User: How can a nanobody grip a site made largely of loops, where prolines and other nonpolar side chains lie among acidic residues and exposed backbone? The target is a bacterial glyoxalase/bleomycin resistance protein/dioxygenase.

Target: MDYKFSHIGIPTTENKNWDGFYEPGKIHYTEFNKDEYSIEWVKFDADSPMPELMRTVPHVAYFVDNMEDALQGKDILVDTFSPAEGVRVAFIKHNGTPVEFMEVKE

Starting nanobody: EVQLVESGGGLVQPGGSLTLSCAASGSIASAFFLAWYRQAPGKKRELVAEISYTGTTVYMDSVKGRFTISRDNAKNSVYLQMNSLRAEDTAVYYCAALALTDEDTLKRHWGQGTLVTVSS

Model: It has to cover nonpolar surface without leaving buried polar groups short of partners. All structures and binding effects here are computed predictions, not laboratory measurements. Each variant is compared with the reference, the best design so far, and nanobody numbering is sequential.

User: Suppose S52L, T54M and L98K enter the binder together. What happens to binding?

Model: It is predicted to weaken greatly. In the reference, CDR2 residue Ser52 rests on target Pro24, Thr54 meets target Glu23 and Lys26, and Leu98 in CDR3 grazes target Asp79 to Phe81. The variant cannot be placed reliably, so contacts cannot identify the culprit.

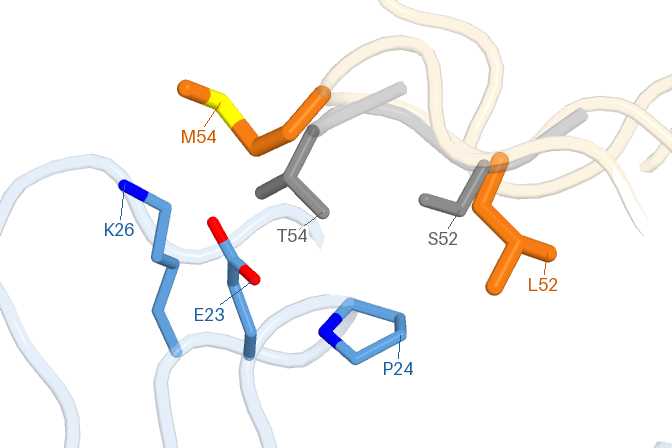
T54M and S52L near target Glu23, Pro24 and Lys26, with old side chains gray, new ones orange and target residues blue. Dashes in these pictures mark polar contacts in a single prediction; a bond that most other predictions lack is treated as absent in the text.

User: Would L98V alone be a step backward?

Model: No, the prediction is more like standing still. The shorter valine still brushes target Asp79 and Thr80 but misses Phe81. So light a contact apparently tolerates trimming. Leu98 stays.

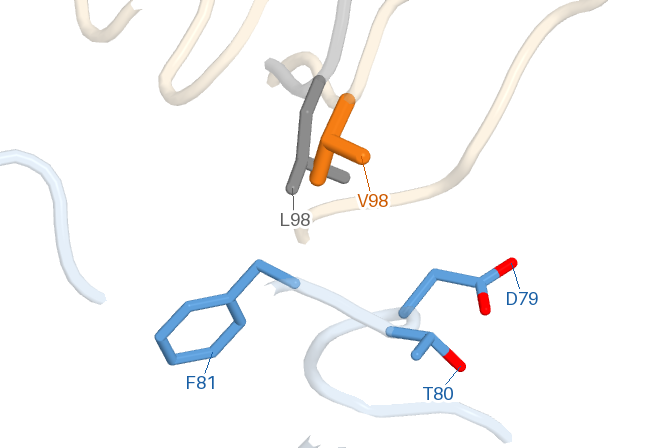
L98V beside target Asp79, Thr80 and Phe81.

User: True or false: S52M favors binding.

Model: False; it is predicted to disfavor binding. Methionine lies against target Pro24 just as serine does, so the contacts offer no clear cause. The position may have little room for a long side chain.

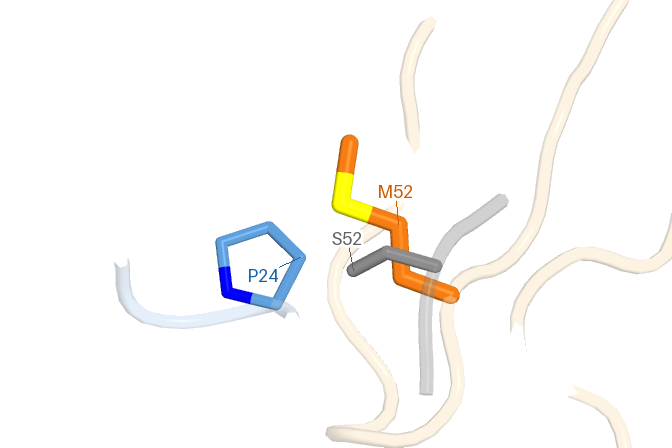
S52M beside target Pro24.

User: Tell me whether L106Y gains or loses affinity.

Model: It gains predicted affinity and becomes the reference. This CDR3 position keeps its backbone hydrogen bonds to target Leu77 and Asp79 and its packing against Pro51 and Val78. Tyrosine trades target Met50 for Pro49, also hydrogen bonding to that proline's backbone. Flat aromatic faces pair well with proline rings, which may explain the gain.

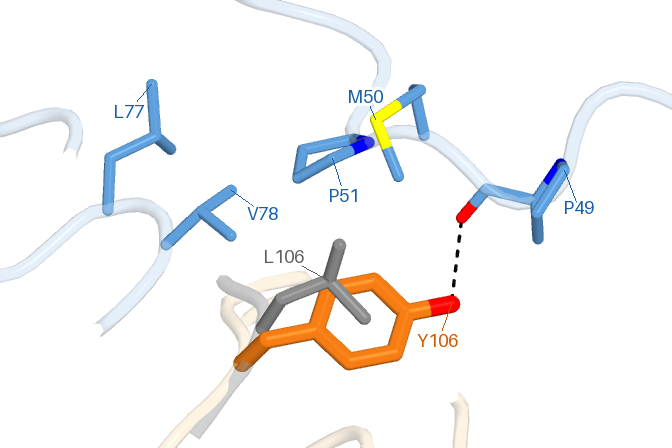
L106Y among target Pro49, Met50, Pro51, Leu77 and Val78.

User: Assume D104I is introduced. Is binding predicted to drop?

Model: Yes, it is predicted to drop sharply. Asp104 in CDR3 sits against target Pro51 and hydrogen bonds to the backbone of target Glu52. Isoleucine cannot make that bond and only skims target Pro51 and Leu77. The aspartate's contacts seem to outweigh any repulsion from the nearby glutamate.

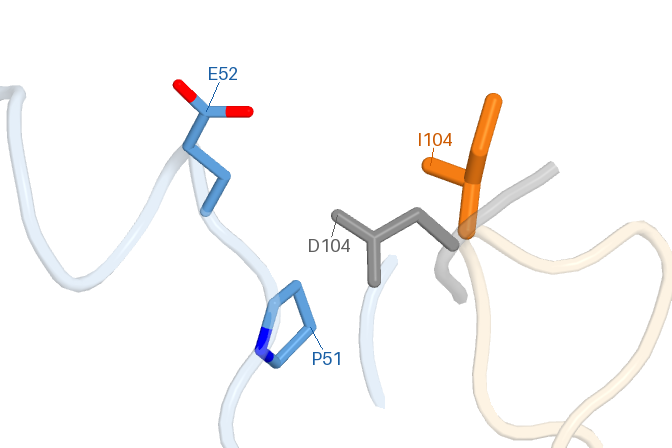
D104I beside target Pro51 and Glu52.

User: Suppose the binder carries Y53N. What happens?

Model: Binding is expected to improve, and the mutation is kept. Tyr53 in CDR2 has no stable partner, whereas asparagine touches target Pro24 and hydrogen bonds to its backbone. The compact amide probably fits this loop better, although the binder's Phe32 and Phe33 give up some contacts.

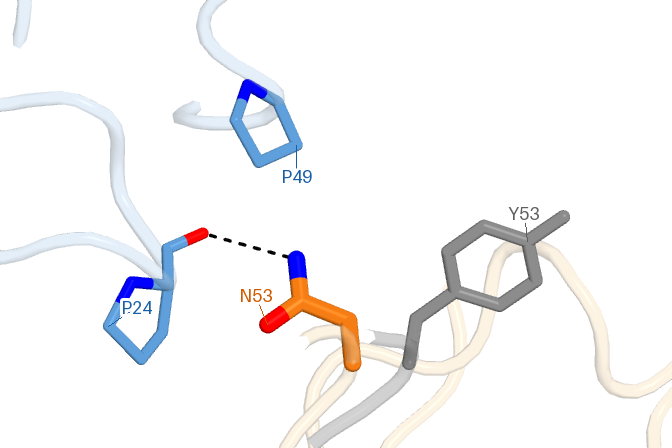
Y53N with target Pro24 and Pro49.

User: Would S52K set the binder back?

Model: Yes, modelled binding worsens. Serine's packing against target Pro24 gives way to glancing contact with Pro24 and Ser82. Target Ser82 also loses a hydrogen bond to binder Glu50 and contact with binder Val58. As with methionine, length may be the trouble.

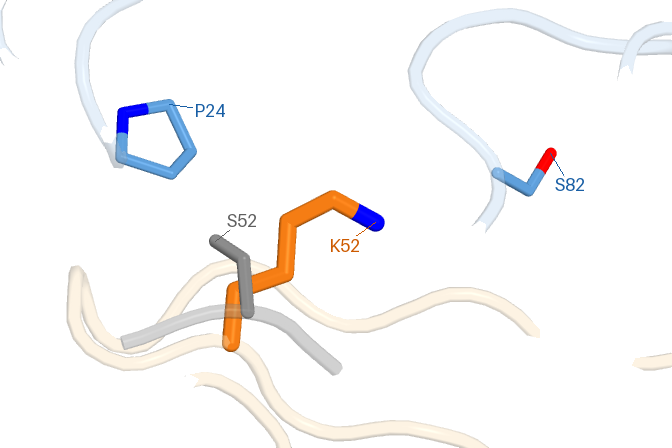
S52K near target Pro24 and Ser82.

User: True or false: F32V favors binding relative to the reference.

Model: False; predicted binding is about the same. Phe32 in CDR1 touches target Pro24, Met50 and Phe81, while valine reaches only Pro49. Binder Asn53 lets go of target Pro24, but binder Phe33 and Thr56 settle against it, perhaps compensating. Phe32 stays.

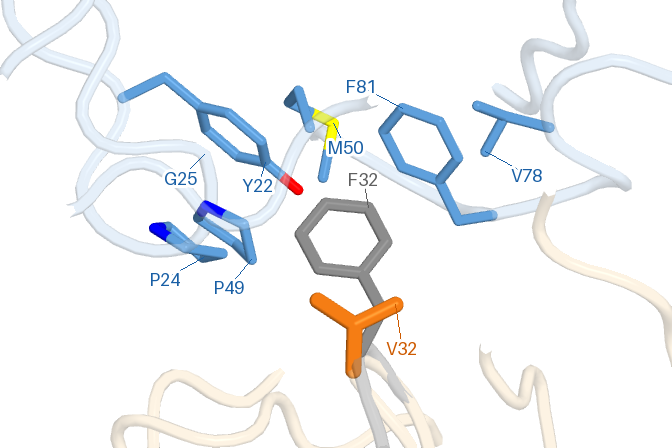
F32V among target Tyr22, Pro24, Pro49, Met50 and Phe81.

User: Tell me whether combining F33Y, T54V and R108K gains or loses affinity.

Model: It gains computed affinity, and all three join the reference. Tyr33 in CDR1 keeps the contact with target Phe81, adds Ser82, and hydrogen bonds to target Tyr22 and the Ser82 backbone. Val54 extends threonine's contact with target Glu23 to the nonpolar Pro24. Lys108 in CDR3 retains arginine's bond to the target Thr80 backbone and also lies against Asp79. This variant cannot apportion the credit.

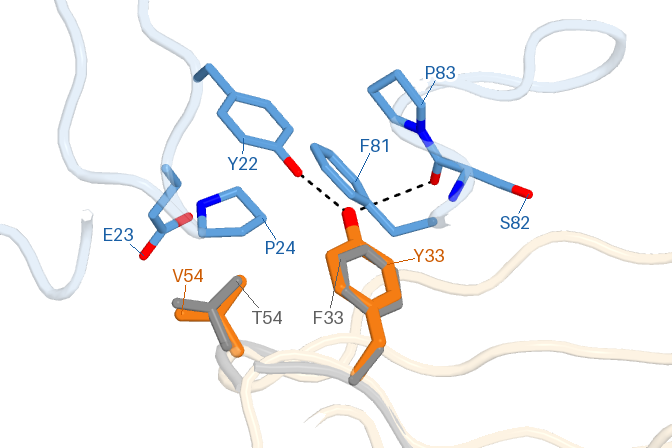
F33Y and T54V with target Tyr22, Glu23, Pro24, Phe81 and Ser82.

User: Assume F32Q, Y59G and K107V are introduced. Does binding drop?

Model: Yes, a large drop is predicted. In the reference, Phe32 spans target Tyr22, Pro24, Gly25, Pro49, Met50 and Phe81, Tyr59 in CDR2 grazes target Glu85, and Lys107 in CDR3 leans on target Ile76. No dependable arrangement emerges for the variant. Polar glutamine may suit that greasy patch poorly, or glycine may loosen the binder, but both are guesses.

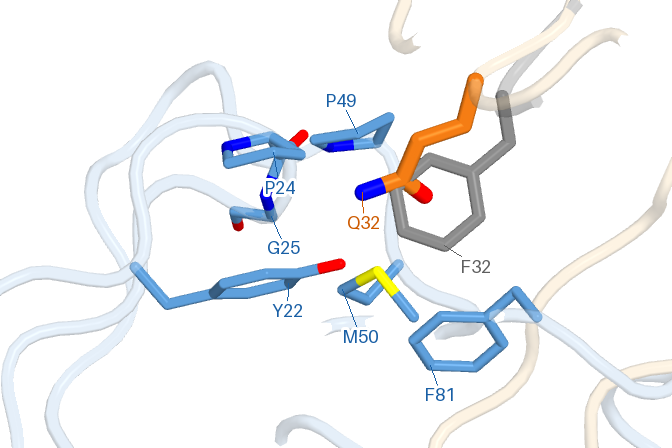
F32Q, overlaid on the reference pose, with target Tyr22, Pro24, Pro49, Met50 and Phe81.

User: Suppose Y106F is made. What happens to binding?

Model: Little change is predicted. Phenylalanine loses the hydrogen bond to the target Pro49 backbone but preserves the packing and backbone pairing. This suggests that the ring, more than the hydroxyl, gives the advantage over leucine. Tyr106 stays.

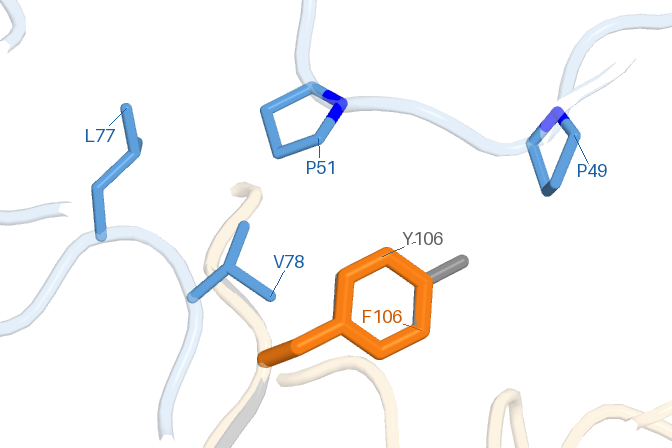
Y106F among target Pro49, Pro51, Leu77 and Val78.

User: Would F32T be a step backward?

Model: Yes, predicted binding worsens. Threonine holds none of the ring's broad contacts, and binder Tyr33 and Glu50 each lose a hydrogen bond at target Ser82. Since similarly sized valine is tolerated, polarity may matter here, though that comparison uses an earlier reference.

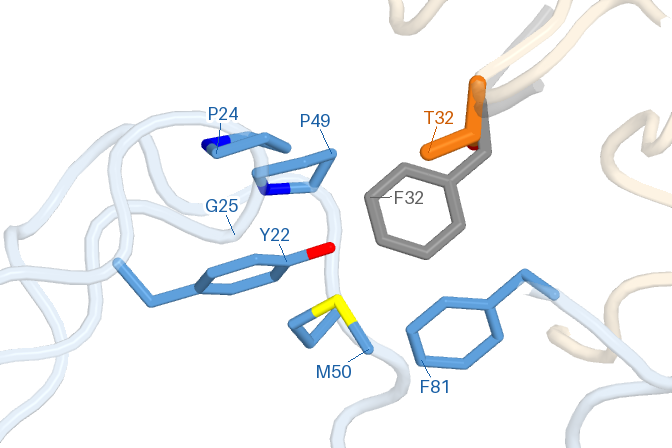
F32T among target Tyr22, Pro24, Pro49, Met50 and Phe81.

User: True or false: Y33L favors binding.

Model: False; it is expected to disfavor binding. Leucine still meets target Phe81 but loses the packing against Ser82 and the hydrogen bonds to Tyr22 and the Ser82 backbone. Tyrosine's value probably lies in bridging these two stretches of the target.

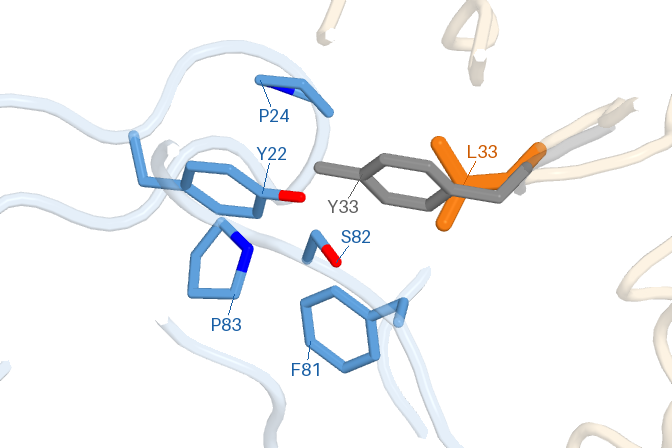
Y33L with target Tyr22, Phe81 and Ser82.

User: Tell me whether K107G gains or loses affinity.

Model: Neither; predicted affinity is essentially unchanged. Glycine gives up lysine's contact with target Ile76 and merely brushes Asp79, so that side chain seems to contribute little. The reference keeps Lys107.

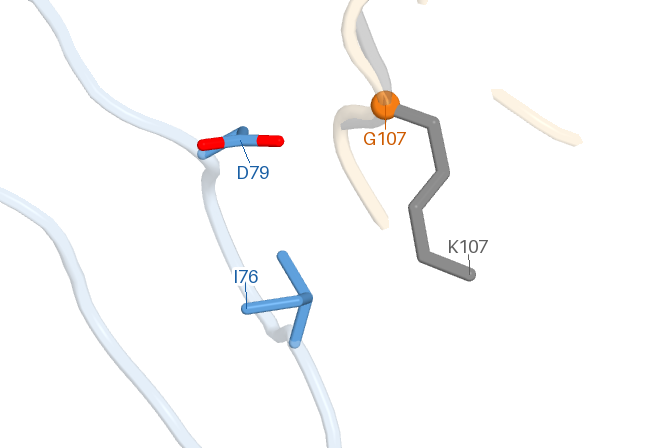
K107G near target Ile76 and Asp79.

User: Assume V54E, Y59W and D104L come together. Is binding predicted to drop?

Model: Yes, it is predicted to drop. Glu54 keeps valine's packing and forms a salt bridge with target Lys26, but sits near the like charge of target Glu23. Trp59 loses tyrosine's faint touch on target Glu85. Leu104 scarcely reaches target Pro51 and forfeits the bond to the Glu52 backbone. That echoes D104I, although no mutation is isolated here.

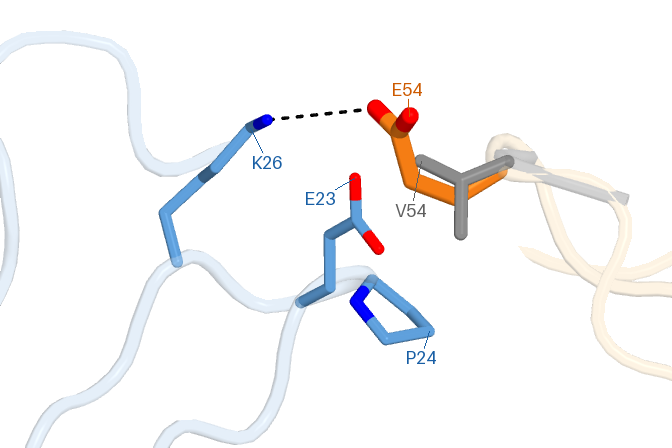
V54E beside target Glu23, Pro24 and Lys26.

User: Suppose F32W, S52T and K108H are combined. What happens?

Model: Modelled binding weakens. Trp32 exchanges target Gly25 and Pro49 for Val78 and a hydrogen bond to the Pro24 backbone. Thr52 stays on target Pro24, and His108 adds a hydrogen bond to target Asp79. However, binder Tyr33 loses its hold on target Ser82. Added bulk may displace useful neighbors, but the blame cannot be assigned to one mutation.

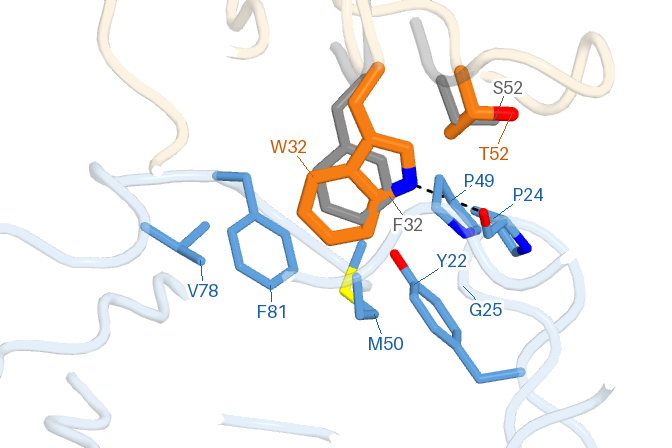
F32W and S52T with target Tyr22, Pro24, Met50, Val78 and Phe81.

User: Which design ranks best overall?

Model: The one carrying F33Y, Y53N, T54V, L106Y and R108K. Its predicted binding is far better than the starting nanobody's, and its interface is modelled with confidence.

Its sequence: EVQLVESGGGLVQPGGSLTLSCAASGSIASAFYLAWYRQAPGKKRELVAEISNVGTTVYMDSVKGRFTISRDNAKNSVYLQMNSLRAEDTAVYYCAALALTDEDTYKKHWGQGTLVTVSS

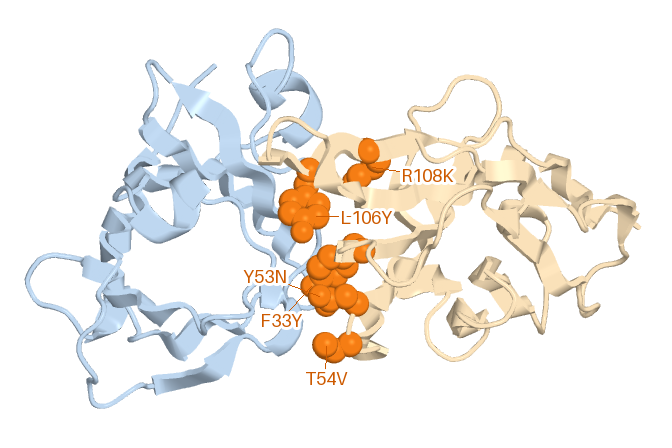
The whole complex, with the target pale blue, the binder pale orange and side chains that differ from the start as orange spheres.

User: What does this target want from a binder?

Model: The predictions favor rings against its nonpolar patches and hydrogen bonds to its backbone. On the binder, that means tyrosine or phenylalanine at 106, beside target Pro49 and Pro51, and tyrosine at 33, linking target Tyr22 and Ser82. Position 32 appears to prefer a nonpolar side chain, with phenylalanine covering more of the target than valine.

Binder Asp104, Asn53 and Lys108 bond to the target backbone at Glu52, Pro24 and Thr80 respectively. In support, binder Glu50 bonds to target Ser82, binder Val54 and Val58 add packing, and framework Lys64 pairs with target Glu85. Binder positions 98 and 107 tolerate the smaller residues tried.

The predictions argue against long side chains at binder position 52, threonine at 32 and leucine at 33. Among single mutations, the strongest warning is against trading Asp104 for a hydrophobic residue.